# Nanobody variants against a Polaromonas DUF2958 protein

The starting design was a 121-residue nanobody (VHH) that met its target, a DUF2958 domain-containing protein from an unclassified Polaromonas, through all three CDR loops and part of the framework. All structures and outcomes described here were computed by a model, and none was measured experimentally.

Target sequence: MFGFTASCVGRGWSEDRSRPSQDVREKDSMKLHDEIKKRCEQYPLHSQQNVADPMLCAKLFFPLGSGAWYVAEYNPITFEAFGYVSGMDVDEWGYFSVAELLEVKVAGVFSIEVSLHFSSRPASELGILR

Starting nanobody: QVQLQESGGGLVQAGGSLRLSCAASRSDFIGVFMNWYRQPPGMQRELVATIRADDGIYYADSVKGRFTISRDRARNTVYLQMNSLKPEDTGVYYCNAFLEDPETPKDYHYWGQGTQVTVSS

In silico complex, binder last:
Amino acid sequence: MFGFTASCVGRGWSEDRSRPSQDVREKDSMKLHDEIKKRCEQYPLHSQQNVADPMLCAKLFFPLGSGAWYVAEYNPITFEAFGYVSGMDVDEWGYFSVAELLEVKVAGVFSIEVSLHFSSRPASELGILR
Amino acid sequence: QVQLQESGGGLVQAGGSLRLSCAASRSDFIGVFMNWYRQPPGMQRELVATIRADDGIYYADSVKGRFTISRDRARNTVYLQMNSLKPEDTGVYYCNAFLEDPETPKDYHYWGQGTQVTVSS
């Protein structure tokens, strides 16, 4: 599942090491991580493995692309999540690293976002079947 | 459903200016990222500028300092002011909106039909 950045790379972006934004982006990443941790507090890894219609507790997305990551289970120590990935090569359930997603940067400024509008709901409410 | 309509393109001499407009058919811009892309002749579409839902702004290096993106929320319109135009800026300019879909696992990009900008020397 760690190929998610390919569609974001190669669109004529440039990296600028002189920007002080790296420290700001790191602090923003910590805030986003804390948001995911809070939203998924009740759903540690493996907590829903026997649940036919798992609750989705957070959504991450890339606003310049089509990728979205719906978190069902999360370990805030290892940053490993289980959930549904859509808008990439294949729409599927799987494991992914929240830390790696939140470290994605395109042109030094565009990153994976945590949806503040997303409320916890069963996967079936989005038409996602296990 | 959002419909986007670009206007303001045309033929202009190098060094000149144009102002592109992108009017949206609905006022529902909460959570919306608005982008300008361009497609030069025979090339792939490339991102030019972004205005985020929180009004954060990005410019591609090739246009930084010459182009300005802005938004008029009351008129549901995004603008691209293009100054000091170069022949390399020639292409079809597209407005794009990104919206999250609360009902499906598919988020949406909406595209306008594009407006031609031609910069002659």

Numbering is sequential along each chain, rather than by an antibody scheme. Binder L47, T50 and Y58 gathered around target loop residue F110, while binder R52 formed a salt bridge with target E113. Binder F33, F98 and H109 covered the target's P63–G65 loop. In CDR3, E100 and D107 paired with target strand residue K59, and P105 rested against target Y70, L126 and I128.

Each variant was made from, and compared with, the best design so far, termed the incumbent. Mutations always refer to the binder.

## 1. P105→G and D107→N

With P105→G and D107→N in CDR3, the modelled interface improved. The pose shifted, and G105 traded proline's packing for backbone hydrogen bonds to target K59 and Y70. N107 replaced a salt bridge to target K59 with a hydrogen bond and lay against target F61. Binder E103 and K106 gained hydrogen bonds to target R121 and L126, respectively. Glycine's flexibility may have let the loop settle, although neither mutation was tested alone. Both were carried forward.

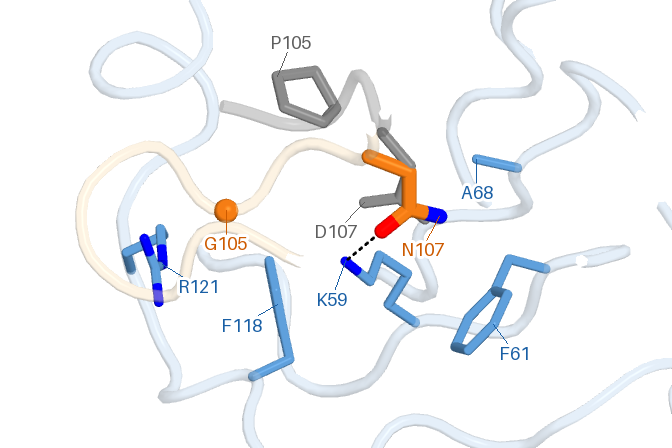
P105→G and D107→N near target K59, F61 and R121, with the old binder laid onto the new pose; old side chains are gray, new ones orange and target residues blue. Dashes in these pictures mark polar contacts in a single prediction; a bond that most other predictions lack is treated as absent in the text.

## 2. R52→Q and H109→W

Combining R52→Q in CDR2 with H109→W in CDR3 made binding much less likely, by the model. No reliable pose emerged. R52 had no stable contact in this incumbent, whereas H109 touched target L64 and hydrogen-bonded to the target's G65 backbone. Tryptophan may have been too bulky there.

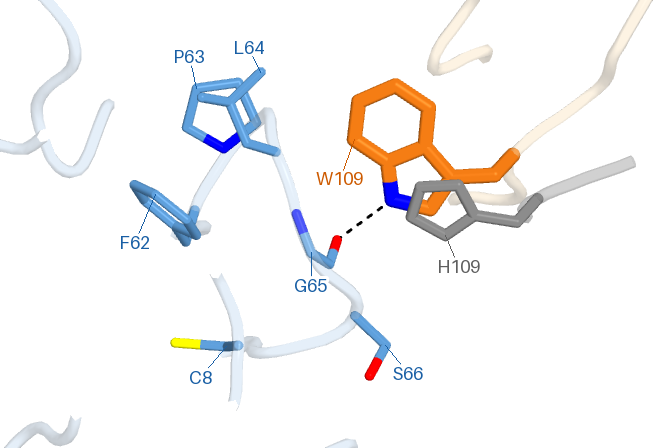
H109→W beside target P63, L64 and G65.

## 3. K106→H and N107→T

The CDR3 mutations K106→H and N107→T were predicted to bind far worse, leaving the placement uncertain. K106 had bonded to the backbone of target L126, and N107 to target K59. Histidine and threonine have shorter reach than the residues they replaced, so either could have missed its partner.

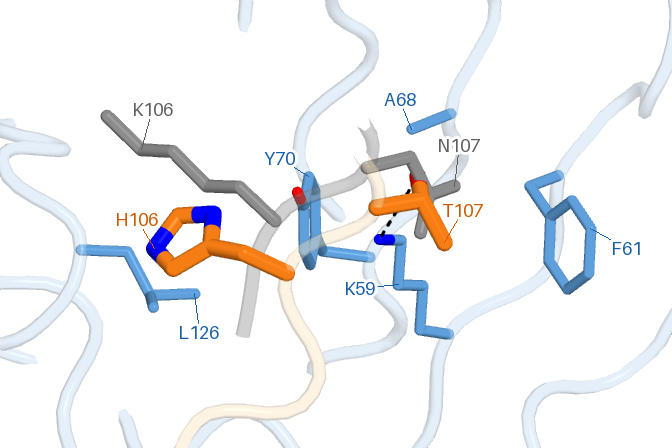
K106→H and N107→T with target K59, F61 and L126.

## 4. R52→Y and N107→R

With R52→Y in CDR2 and N107→R in CDR3, the modelled interface deteriorated sharply. The binder had no well-defined position. Arginine at 107 would put a positive charge beside target K59, asparagine's former partner, although the tyrosine may also have contributed.

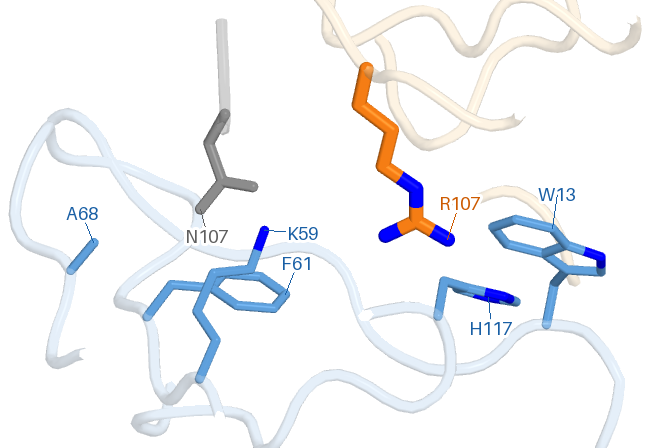
N107→R near target K59 and F61, with the variant laid onto the earlier design's pose.

## 5. F98→S and G105→S

The variant carrying F98→S and G105→S in CDR3 was predicted to bind much more weakly. It could not be docked with certainty. Serine removed the ring that had covered target F61 and P63, and added a side chain at 105, where the backbone had bonded to target K59 and Y70.

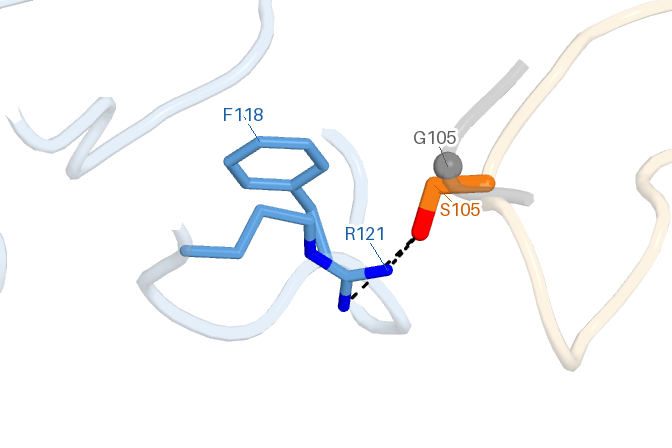
G105→S near target F118 and R121.

## 6. N35→L and E100→N

N35→L in CDR1 with E100→N in CDR3 left the nanobody far less likely to bind, by the model. No dependable pose resulted. N35 had only grazed target L64, but E100 had engaged target K59, F61 and S115. Losing glutamate's charge and reach was a plausible cause.

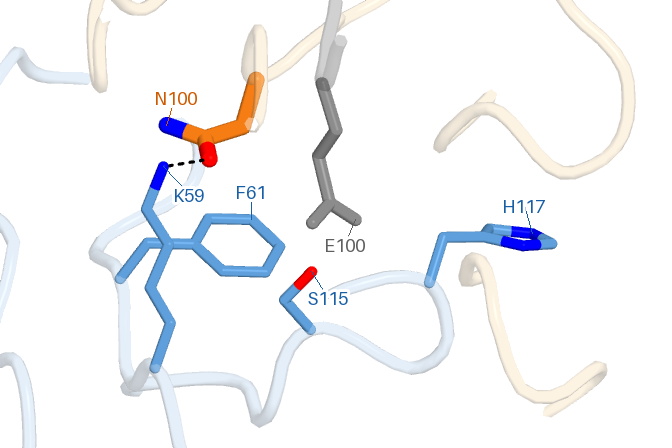
E100→N among target K59, F61 and S115.

## 7. K106→R

K106→R, alone in CDR3, was predicted to bind more tightly. Arginine kept the hydrogen bond to the backbone of target L126 but lost lysine's packing against that residue. Its guanidinium group may suit a backbone carbonyl better, though the contacts did not explain the gain. This variant became the incumbent.

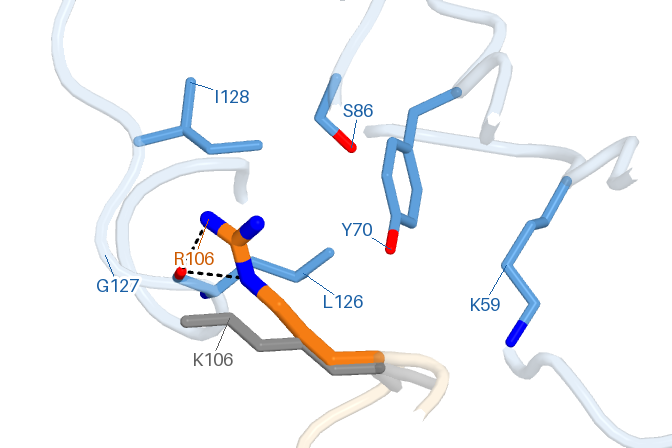
K106→R near target Y70, L126 and I128.

## 8. I30→V and V32→L

The modelled interface improved with the CDR1 mutations I30→V and V32→L. Neither new residue contacted the target consistently, and I30's contact with target H117 disappeared. Elsewhere, binder F33 reached target L64, while binder R52 bonded to the target's V109 backbone and lay against its F110. The effect was therefore probably indirect, through loop positioning. Both mutations were retained.

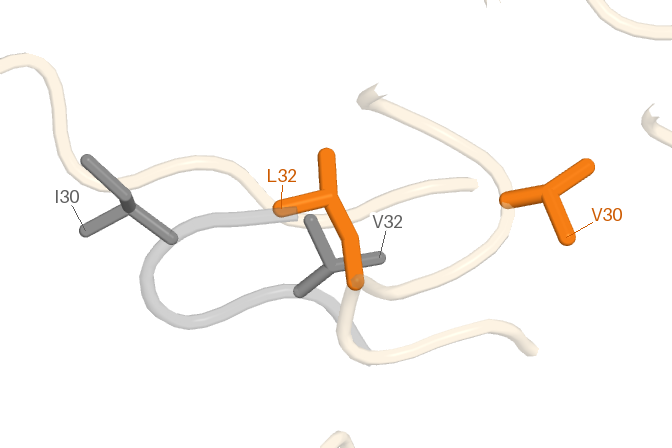
I30→V and V32→L, with the old binder laid onto the new pose and no target residue close enough to draw.

## 9. F98→G and T104→S

Introducing F98→G and T104→S into CDR3 gave far worse predicted binding. Glycine lost the packing against target F61 and P63, and binder F33 and R52 let go of target F110. S104 gained a backbone hydrogen bond to target R121, which threonine had only brushed, and binder L32 and F33 now met target F61. These gains apparently could not replace the missing ring.

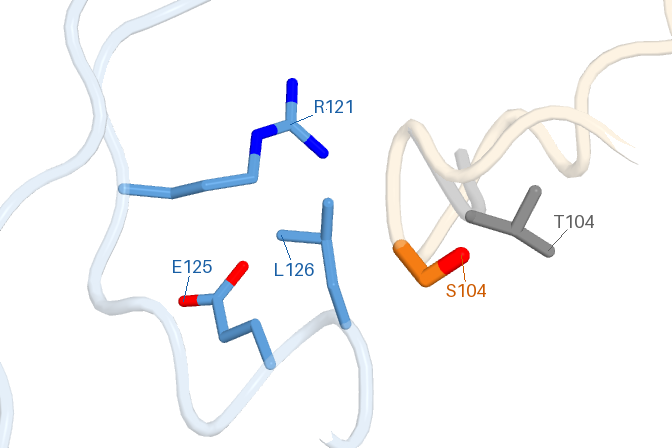
T104→S near target R121, E125 and L126.

## 10. R52→I and P102→A

R52→I in CDR2 and P102→A in CDR3 caused the modelled interface to deteriorate severely. A102 kept its backbone bond to target R121, but I52 lost arginine's contacts with target V109, F110 and E113. The pose shifted, with binder I57 meeting target R19 and binder Y58 meeting target W13 and E15. Isoleucine's inability to form a salt bridge or side-chain hydrogen bond may have loosened this edge.

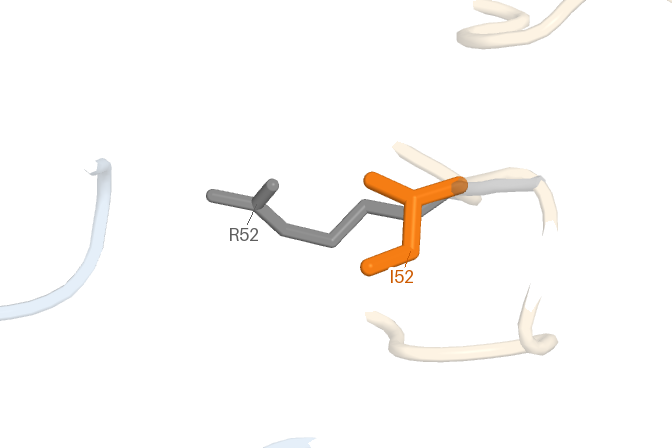
R52→I, with the old binder laid onto the new pose and no target residue near enough to draw.

## 11. A53→E

By the model, A53→E in CDR2 made binding much less likely. Neither residue touched the target consistently, yet neighbouring R52 lost its contacts with target V109 and F110, and binder F33 left target L64 while gaining target E113. The larger, acidic side chain may have diverted R52 or disturbed its loop.

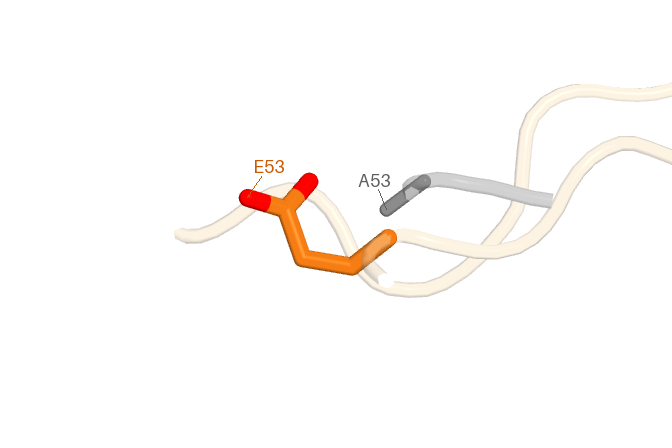
A53→E, with no target residue within drawing distance.

## 12. Y58→R

The CDR2 mutation Y58→R was predicted to bind far more weakly, and the pose became uncertain. Tyrosine had covered target A107, V109 and F110. A flexible, charged side chain was probably a poor substitute for a flat ring on this hydrophobic patch.

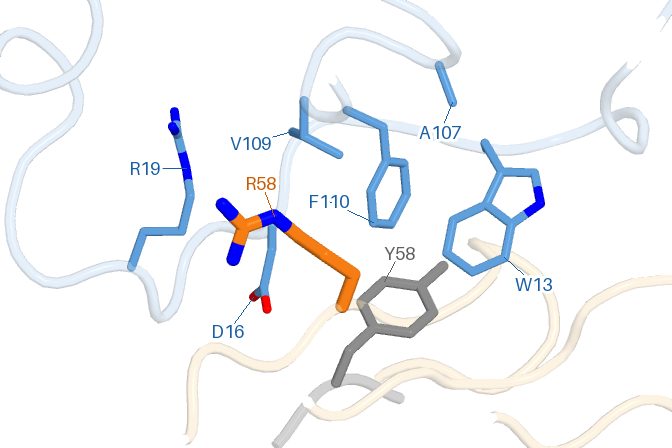
Y58→R near target R19, A107, V109 and F110.

## 13. G105→L

With G105→L in CDR3, the modelled interface deteriorated markedly. Leucine nestled among target Y70, Y84, L126 and I128, but glycine's backbone bonds to target K59 and Y70 disappeared. Binder R52 also lost target V109 and F110. As with the original proline, filling this hydrophobic site seemed less valuable than letting the backbone approach.

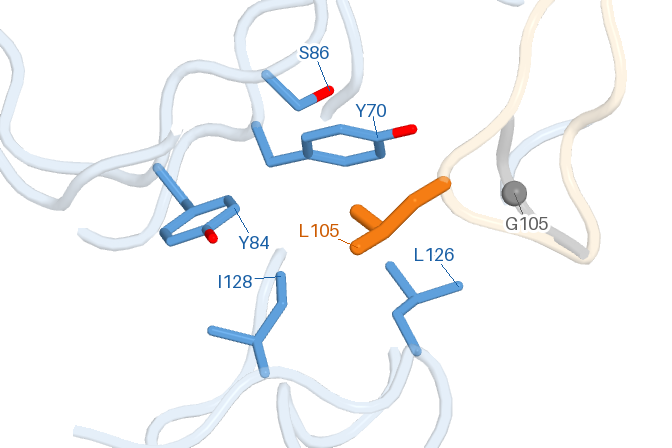
G105→L among target Y70, Y84, L126 and I128, with the old binder laid onto the new pose.

## 14. R52→I and F98→Y

Pairing R52→I in CDR2 with F98→Y in CDR3 yielded much worse predicted binding. The model found no convincing arrangement. Isoleucine removed the charge that had paired with target E113, while tyrosine added a hydroxyl to the ring against nonpolar target F61 and P63. Their effects could not be separated.

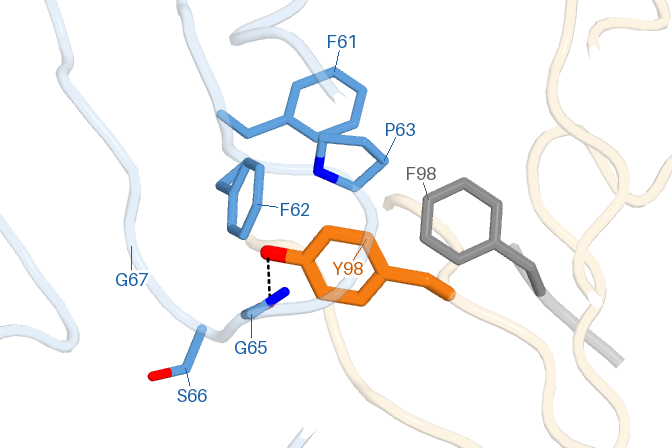
F98→Y beside target F61, P63 and G65.

## 15. N35→Y and N107→G

The nanobody with N35→Y in CDR1 and N107→G in CDR3 was far less likely to bind, by the model. Its placement was unresolved. Tyrosine may have crowded target L64, which N35 had scarcely reached, and glycine removed the side chain that had engaged target K59 and F61.

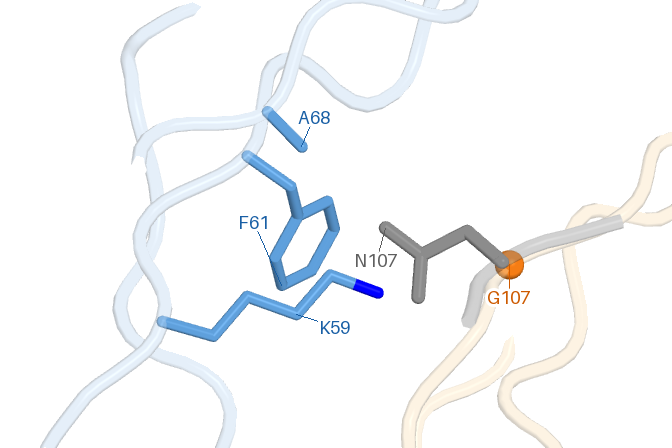
N107→G near target K59, F61 and A68.

## 16. E100→F

E100→F in CDR3 was predicted to weaken binding greatly, with no trustworthy pose. In this incumbent, E100 lay against target F61 and hydrogen-bonded to target S115. Phenylalanine cannot make that bond. Together with the earlier asparagine variant, this suggested a need for a long, polar, perhaps acidic side chain.

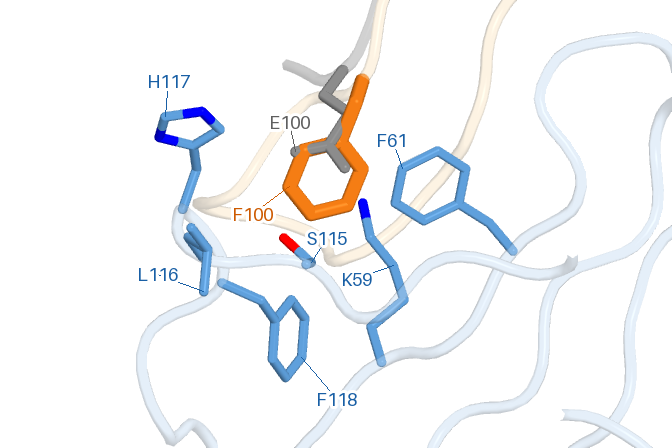
E100→F near target K59, F61 and S115, with the variant laid onto the earlier design's pose.

## 17. Y58→L and R106→I

After Y58→L in CDR2 and R106→I in CDR3, the modelled interface deteriorated drastically. The binder's position was indeterminate. Leucine offered less surface than tyrosine to target A107, V109 and F110, and isoleucine's side chain could not replace arginine's bond to the target's L126 backbone.

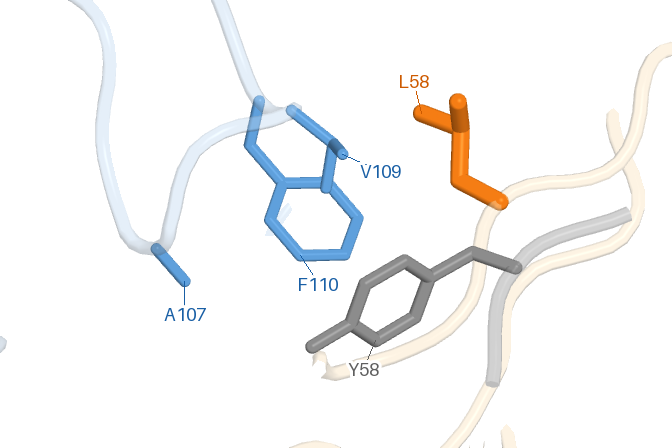
Y58→L facing target A107, V109 and F110.

## 18. F98→Y and G105→D

The CDR3 pair F98→Y and G105→D was predicted to bind far worse. No clear pose was obtained. The hydroxyl again may have suited target F61 and P63 poorly, while aspartate, like serine and leucine, may have hindered the backbone's approach to target K59 and Y70.

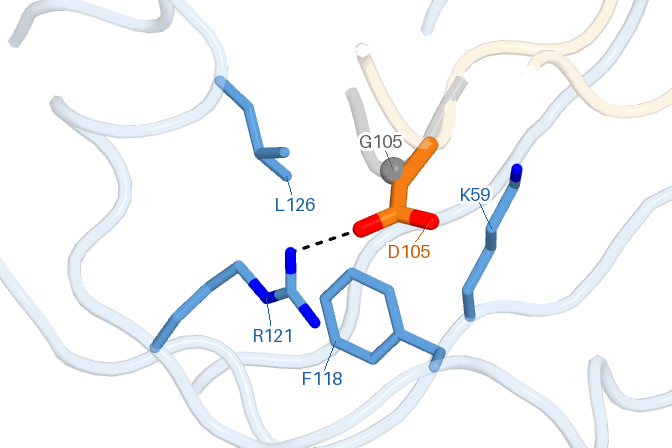
G105→D near target K59, F118, R121 and L126.

## The final design and what the target favors

Variant 8 was the best design overall, carrying I30→V, V32→L, P105→G, K106→R and D107→N. It was predicted to bind far better than the start, with a confidently modelled interface.

Final nanobody: QVQLQESGGGLVQAGGSLRLSCAASRSDFVGLFMNWYRQPPGMQRELVATIRADDGIYYADSVKGRFTISRDRARNTVYLQMNSLKPEDTGVYYCNAFLEDPETGRNYHYWGQGTQVTVSS

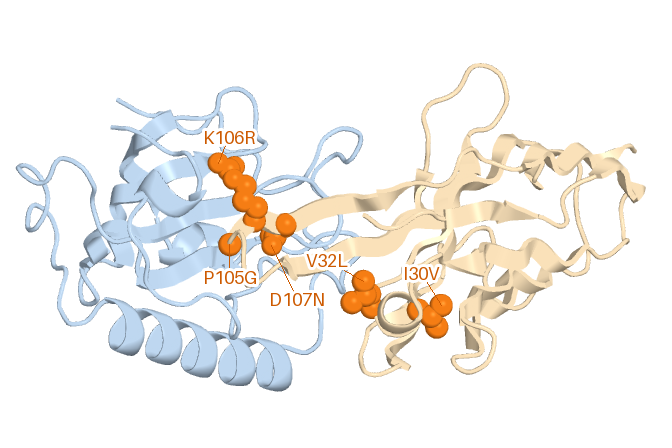
The final complex, with the target pale blue, the binder pale orange and side chains differing from the start as orange spheres.

The predictions favor hydrophobic cover for two target patches. Binder Y58, supported by F33, L47 and T50, covered the patch around target F110, where an aromatic ring at 58 appeared important. Binder F98, F33 and H109 covered target F61, P63 and L64.

Around these patches, the predictions favor specific polar partners: binder R52 for target E113 and the V109 backbone, E100 for target S115, N107 for target K59, and R106 for the target's L126 backbone. Glycine at 105 appeared to let the binder's backbone reach target K59 and Y70. Preferences at 52, 98, 107 and 109 are less certain, because those positions were only changed in pairs.

The predictions argue against a larger residue at 105, arginine at 58, phenylalanine at 100 and glutamate at 53. Even positions without direct contacts warrant care, since changes there accompanied both gains and losses in R52's hold on the target.